# Minibinder substitutions against a Cryptosporidium Mcm6 winged-helix protein

The target was the Mcm6 C-terminal winged-helix domain-containing protein from Cryptosporidium.

Target sequence: MRTTNINNNTEKRISWNKYIHFSINISYRLKQLESQWNQPQSDISLIEWYIGRFILTQEIDNKQKESLINDYLDILSKVITDGIIHIVDSYNDPIDNKEIRLLKSDRLFFPQVWDCCDKSI

Starting binder: QSKKEKKAEKFFEELAEAFKKDSLDELIEKDMDIAFIIVTMLEFELGLPLPYDPDDKEAQKKAIKRVKKAAKKKGISPEDAFEAFLKLLQ

This is the structural model for those sequences.
Amino acid sequence: MRTTNINNNTEKRISWNKYIHFSINISYRLKQLESQWNQPQSDISLIEWYIGRFILTQEIDNKQKESLINDYLDILSKVITDGIIHIVDSYNDPIDNKEIRLLKSDRLFFPQVWDCCDKSI
Amino acid sequence: QSKKEKKAEKFFEELAEAFKKDSLDELIEKDMDIAFIIVTMLEFELGLPLPYDPDDKEAQKKAIKRVKKAAKKKGISPEDAFEAFLKLLQ
């Protein structure tokens, strides 16, 4: 049985530059963590790392933070659809029943499949 | 030797060739997509934690200066740092 869950939620509202910046940094971060202990990473932990490292350097309100997280969840779905990283498992958080996806890097980085935001804008 | 692997190798060869032909400053002016990809890879490889708006062209020019400075502090050229990053992805 084949699963294609990652194709259903992709939106093309994110700029090419944001997509590139996120996909490169997430891919490299996953490769670093995999070399350290060879374990997949949750989508939430990766997004929190990225946002904390590159975005949340100033005080912002909760609405702005939630909007930012949602924007990068959309980018993450696109990155998965493009095959830059992939889902190896998923589960529901037992506390809030939210789906958490476990991610691993792909060995290959395919920026030329990034036929996206610039053409849509 | 999958088609996916061949495309990735070609892409990295194109990045390396572009960086050999032009400085980062020249790439920013001529081919923003290539320059931004290279700068982003170098920033990660050199451990530069500074946030900036990826859509801001002036911030990208400042990022190039930081990349060059960071590579110099490590005693390596930006080209050597870029080659190291490419090995990690391959």
């Amino acid at each position: 049985m084949r699963t294609t869950n990652i194709n259903n939620n992709t939106e093309k509202r994110i700029s090419w530059n944001k997509y590139i910046h996120f996909s490169i940094n997430i891919s490299y971060r996953l490769k670093q963590l995999e070399s350290q202990w060879n374990q997949p990473q949750s989508d939430i932990s990766l997004i929190e790392w990225y946002i904390g490292r590159f975005i949340l350097t100033q005080e912002i309100d909760n609405k702005q933070k939630e909007s930012l997280i949602n924007d990068y969840l959309d980018i993450l779905s696109k990155v998965i659809t493009d095959g830059i990283i992939h889902i190896v498992d998923s589960y529901n958080d037992p506390i809030d029943n939210k789906e958490i996806r476990l991610l691993k890097s792909d060995r290959l980085f395919f920026p030329q499949v990034w036929d996206c935001c610039d053409k849509s804008i | 030797q999958s088609k996916k692997e061949k495309k990735a190798e070609k892409f990295f060869e194109e990045l390396a060739e572009a960086f050999k032909k032009d400085s980062l400053d020249e790439l920013i002016e001529k081919d923003m997509d290539i320059a931004f990809i290279i700068v982003t890879m170098l920033e990660f490889e050199l451990g530069l934690p500074l946030p900036y708006d990826p859509d801001d062209k002036e911030a990208q020019k400042k990022a190039i200066k930081r990349v060059k400075k960071a590579a110099k502090k490590k005693g390596i050229s930006p080209e050597d740092a870029f080659e190291a990053f490419l090995k990690l992805l391959q």

All structures and outcomes were computed rather than measured, so every statement about binding is a prediction from a modelled interface.

## Tyrosine in place of Glu14

This substitution in the binder's first helix was predicted to boost binding. Glutamate had lacked a consistent partner, whereas tyrosine packed against the target's Trp114, probably helping by covering an aromatic surface. Binder Lys4 and Glu5 also reached target Arg107, and binder Asp33 formed a salt bridge with target Arg2. This candidate became the template for further substitutions.

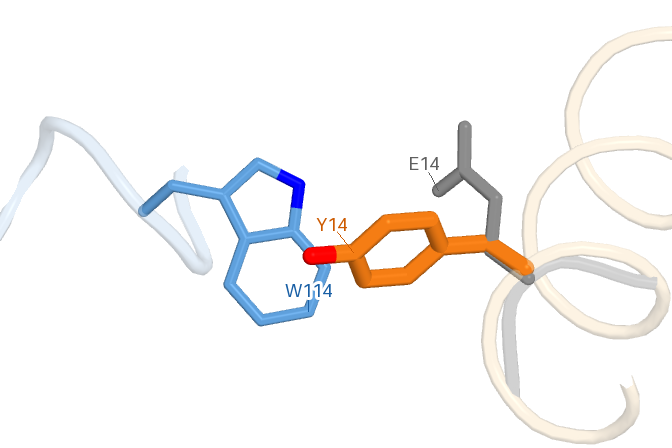
Tyrosine in place of Glu14 near Trp114, with the old binder laid onto the new pose, the old side chain gray, the new one orange and target residues blue. Each close-up shows one of several predicted models, with close polar atoms joined by dashes; the text goes by what most predictions agree on, which may be fewer bonds.

## Valine in place of Ile37, methionine in place of Phe85

The predicted effect of the pair was negative, and the template was kept. In the binder's third helix, Ile37 had rested on the target's Ile20 and Trp114, while the shorter valine met Trp16 instead. In the fifth helix, methionine preserved Phe85's contact with target Tyr28. Poorer hydrophobic filling may have been responsible, but neither substitution was tested alone.

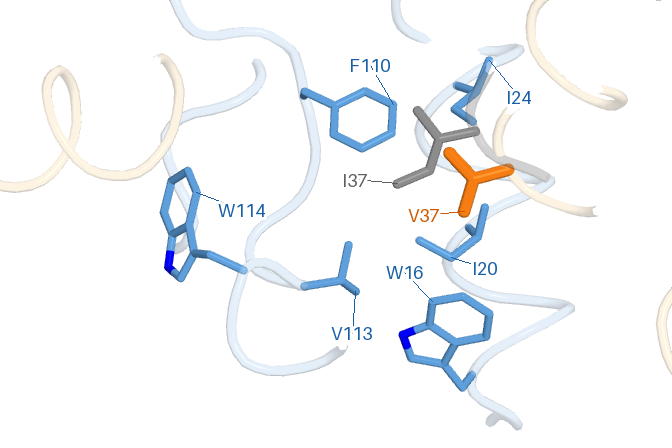
Valine in place of Ile37, with target Trp16, Ile20, Ile24 and Trp114.

## Tyrosine in place of Phe36, glutamine in place of Met41

The modelled interface deteriorated sharply, leaving no reliable binding arrangement, and both substitutions were dropped. These third-helix residues had packed on the target, Phe36 against Asn17, Ile20 and His21, and Met41 against Ile24 and Leu108. Both replacements added polar groups, which are costly to bury without suitable partners.

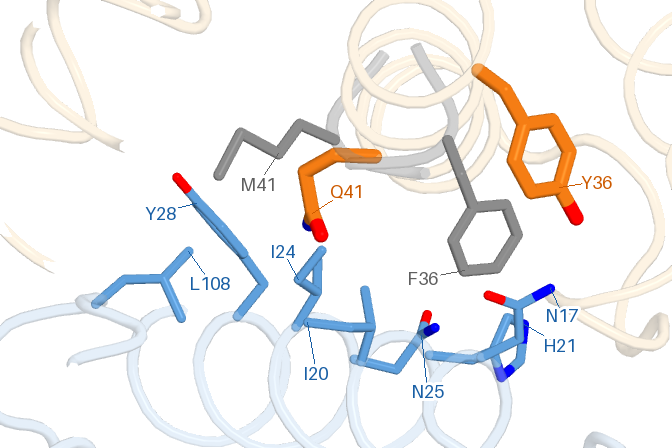
Tyrosine in place of Phe36 and glutamine in place of Met41, laid onto the earlier pose near target Asn17, Ile20, His21, Ile24 and Leu108.

## Serine in place of Thr40

This third-helix substitution was expected to reduce affinity greatly and was not retained. Threonine had nestled against the target's His21 and Ile24, which serine only grazed. Serine keeps the hydroxyl but lacks the methyl group, so that small piece of nonpolar packing apparently mattered.

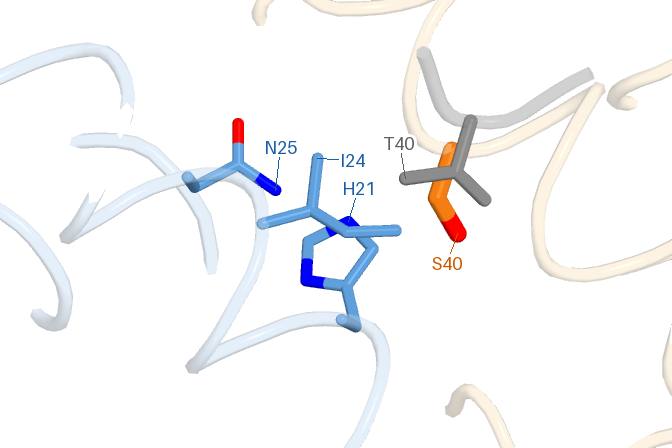
Serine in place of Thr40, with target His21, Ile24 and Asn25.

## Aspartate in place of Phe36

Aspartate was predicted to destabilize the complex severely, so the template stood. The binder could no longer be placed with confidence. A short, charged side chain was probably a poor replacement for the ring that had covered the target's Asn17, Ile20 and His21.

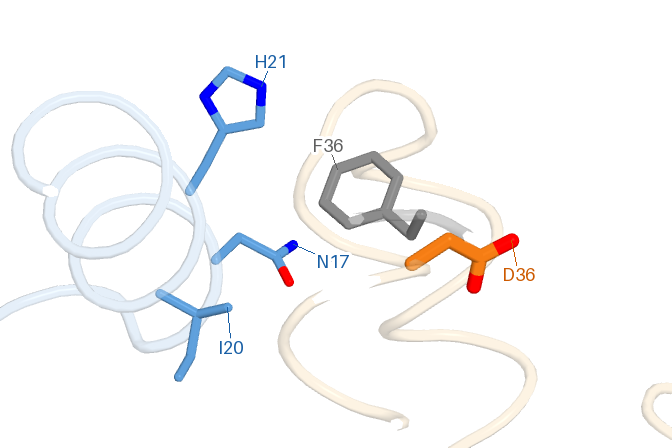
Aspartate in place of Phe36, with target Asn17, Ile20 and His21.

## Asparagine in place of Pro51, phenylalanine in place of Pro54

Together these loop substitutions were predicted to diminish binding drastically, with no dependable docked structure, and were discarded. Binder Pro51 had touched the target's Phe54. Binder Pro54 had packed on target Asn17, Lys18 and His21, with a backbone hydrogen bond to Asn17. Removing the prolines may have loosened the loop, or the bulky ring may not have fitted.

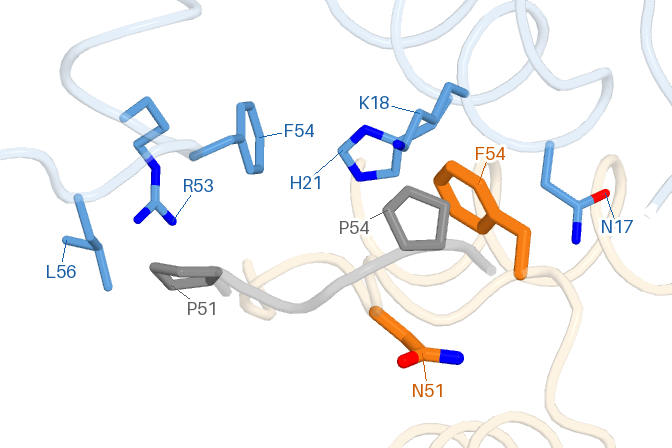
Asparagine in place of Pro51 and phenylalanine in place of Pro54, laid onto the earlier pose near target Asn17, Lys18, His21 and Phe54.

## Glutamine in place of Leu88

The modelled interface improved, and this candidate became the template. In the fifth helix, leucine had leaned on the target's Tyr28, while glutamine made no lasting contact. Elsewhere, the backbone of binder Leu48 gained a hydrogen bond to target Arg53, but binder Lys4 lost its salt bridge with target Asp106. These contacts did not clearly explain the gain.

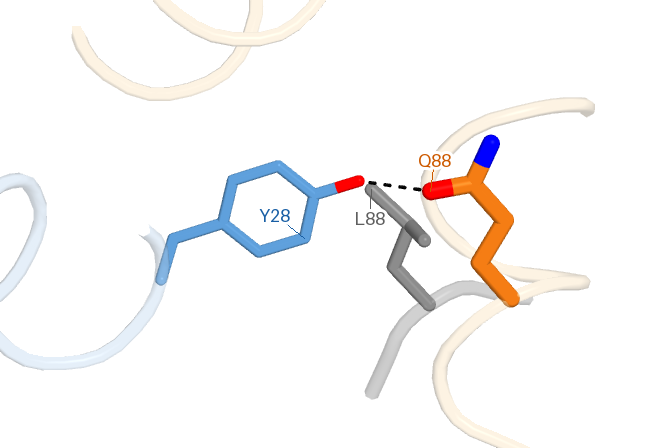
Glutamine in place of Leu88 near target Tyr28, with the old binder laid onto the new pose.

## Tyrosine in place of Phe36

On its own, this substitution had a strongly negative predicted effect and was set aside. Tyrosine kept the packing on target Asn17, Ile20 and His21 and added a hydrogen bond to the Asn17 backbone, while binder Pro54 lost touch with His21. As with aspartate, the site seemed to tolerate added polarity poorly, even when it brought a hydrogen bond.

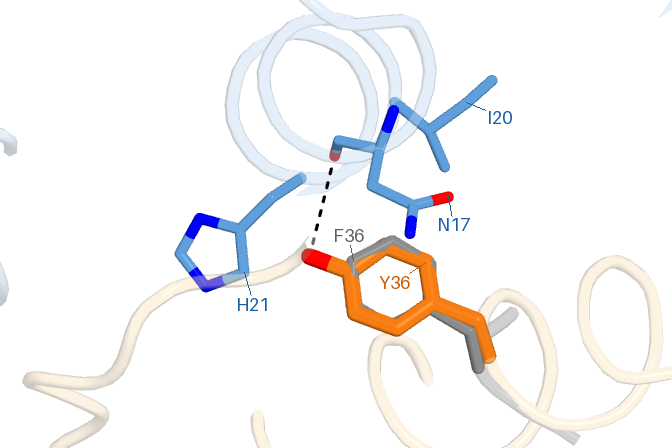
Tyrosine in place of Phe36, with target Asn17, Ile20 and His21.

## Lysine in place of Ala84

Predicted binding was essentially unchanged, and alanine stayed. Neither residue at this fifth-helix position engaged the target consistently. Binder Lys4 regained its salt bridge with target Asp106, to no evident benefit.

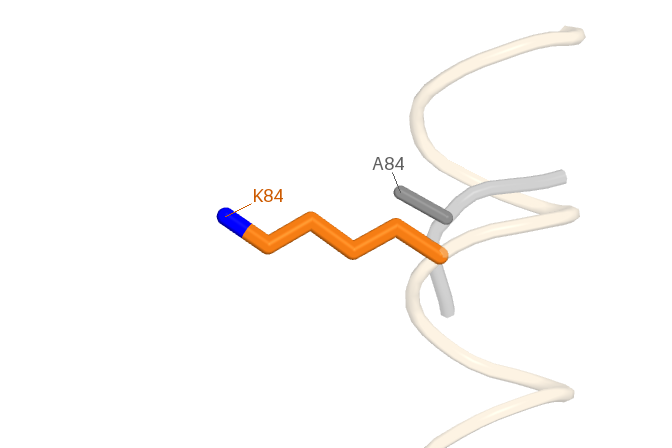
Lysine in place of Ala84, with no target residue close enough to be drawn.

## Lysine in place of Asp33, valine in place of Glu45

This third-helix pair was expected to reduce affinity and was not adopted. Reversing the charge at position 33 exchanged the salt bridge with target Arg2 for packing on Trp16. Position 45 had no regular partner before or after. The lost charge pairing was a plausible cause, although valine, which suits helices less well, may have contributed.

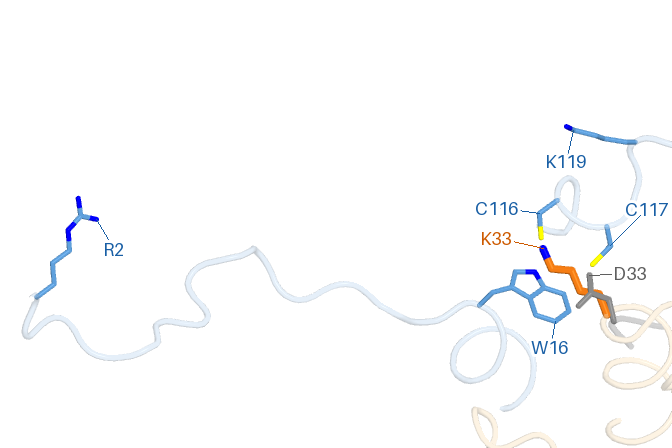
Lysine in place of Asp33, with target Arg2, Trp16 and Lys119.

## Methionine in place of Gln1, histidine in place of Phe36

The modelled interface deteriorated so badly that the binder's placement became uncertain, and the template remained. Gln1, at the binder's tip, had not held on to the target, whereas Phe36 had covered target Asn17, Ile20 and His21. Histidine was the likelier cause, given the other polar replacements there, but it was not isolated.

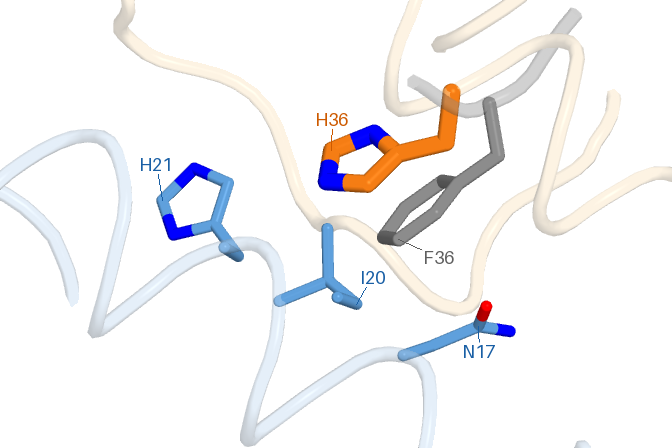
Histidine in place of Phe36, with target Asn17, Ile20 and His21.

## Asparagine in place of Pro51

Alone, this loop substitution was predicted to diminish binding, so proline was retained. Proline had only brushed the target's Phe54 and Thr57, while asparagine packed on Thr57 and hydrogen-bonded to it. Binder Phe11 lost its contact with target Phe110. Proline's value may have lain in shaping the loop. The decline was milder than with both prolines replaced, hinting that Pro54 mattered too, though the templates differed.

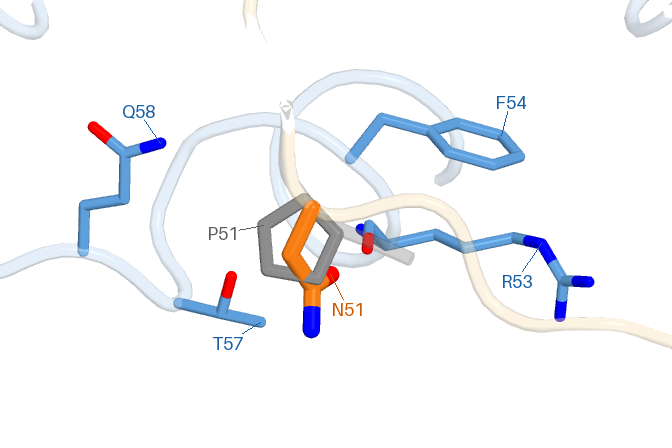
Asparagine in place of Pro51, with target Arg53, Phe54 and Thr57.

## Valine in place of Phe44, methionine in place of Leu89

The pair was predicted to stabilize the complex, making this candidate the template. In the third helix, valine kept Phe44's contacts with target Asn25 and Tyr28 but gave up Arg29, Gln32 and Trp49. In the fifth helix, where leucine had found no stable partner, methionine lay against target Ser27, Tyr28, Lys31 and Leu108. Binder Lys4 also bonded to target Asp106 and the Gly83 backbone. Methionine's flexible reach may have outweighed the lost ring, but the two effects were not separated.

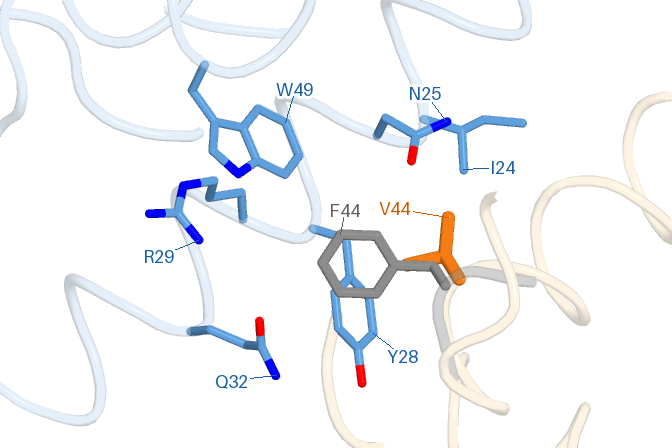
Valine in place of Phe44, with target Asn25, Tyr28, Arg29, Gln32 and Trp49.

## Asparagine in place of Asp56

The predicted effect was neutral, and the template was unchanged. This binder loop position made no persistent target contact with or without its charge. Neighbouring Asp55 lost its packing on target Met1 without apparent cost.

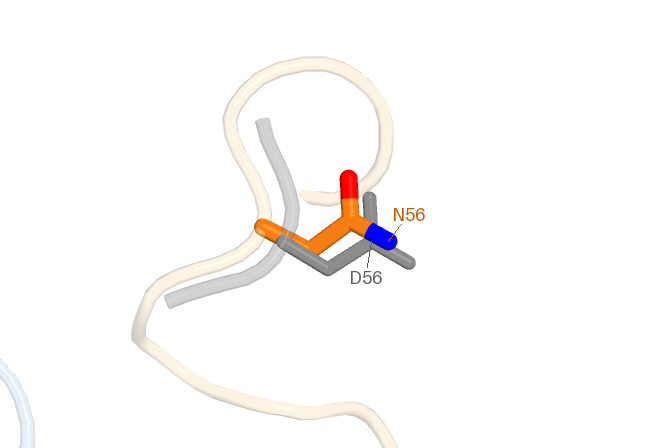
Asparagine in place of Asp56, with no target residue near enough to be drawn.

## Glutamate in place of Phe11, phenylalanine in place of Tyr14

Expected affinity stayed about level, and neither first-helix substitution was carried forward. Glutamate kept Phe11's contacts with target Phe109 and Phe110, lost Leu108 and Val113, and hydrogen-bonded to the Phe110 backbone. Tyr14 had been resting on target Cys116 and Cys117, while phenylalanine met Trp114. This face may have been tolerant, or opposing effects may have cancelled.

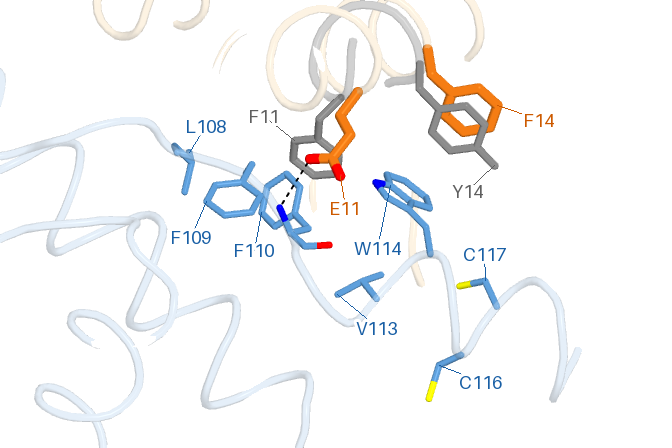
Glutamate in place of Phe11 and phenylalanine in place of Tyr14, with target Leu108, Phe109, Phe110, Val113, Trp114, Cys116 and Cys117.

## Tyrosine in place of Ile37, leucine in place of Pro49

These substitutions were predicted to destabilize the complex and were not kept. Tyrosine added target Val113 to isoleucine's contacts with Ile20 and Phe110. In the loop, leucine packed on target Arg53 and Phe54, where proline had only skimmed Arg53. However, binder Asp53 and Asp55 lost their salt bridges with target Lys18. Either substitution may have shifted the loop, offsetting the extra packing.

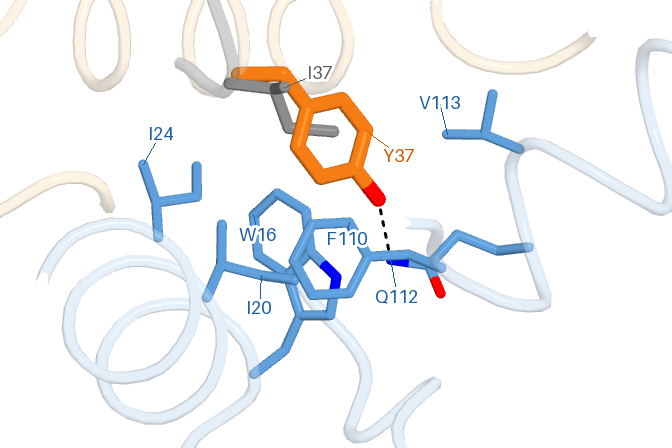
Tyrosine in place of Ile37, with target Ile20, Phe110 and Val113.

## The final design and what the target favored

The best design carried tyrosine in place of Glu14, valine in place of Phe44, glutamine in place of Leu88 and methionine in place of Leu89. It was predicted to bind far better than the starting binder, with a confidently modelled interface.

Final binder: QSKKEKKAEKFFEYLAEAFKKDSLDELIEKDMDIAFIIVTMLEVELGLPLPYDPDDKEAQKKAIKRVKKAAKKKGISPEDAFEAFLKQMQ

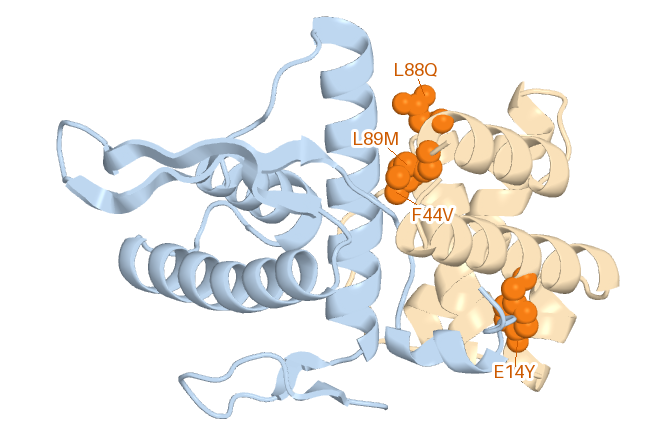
The whole final complex, with the target pale blue, the binder pale orange and the side chains that differ from the start as orange spheres.

The predictions favored close, largely nonpolar packing along the target helix bearing Asn17, Ile20, His21 and Ile24. Binder position 36 did best with phenylalanine and position 40 with threonine. Ile37 and Met41 completed this surface, although they were only changed in pairs.

Around that core, the predictions favored an aromatic residue at binder position 14, near target Trp114 to Cys117, and valine at 44 together with methionine at 89 around target Tyr28. Glutamine was preferred to leucine at 88 and also touched Tyr28 in the final model. Less directly, the results supported keeping the loop prolines and the acidic residues facing target Arg2 and Lys18.

The changes to avoid were added polarity at binder position 36, trimming Thr40 and replacing Pro51 with asparagine. An extra hydrogen bond or more packing did not by itself mean better predicted binding.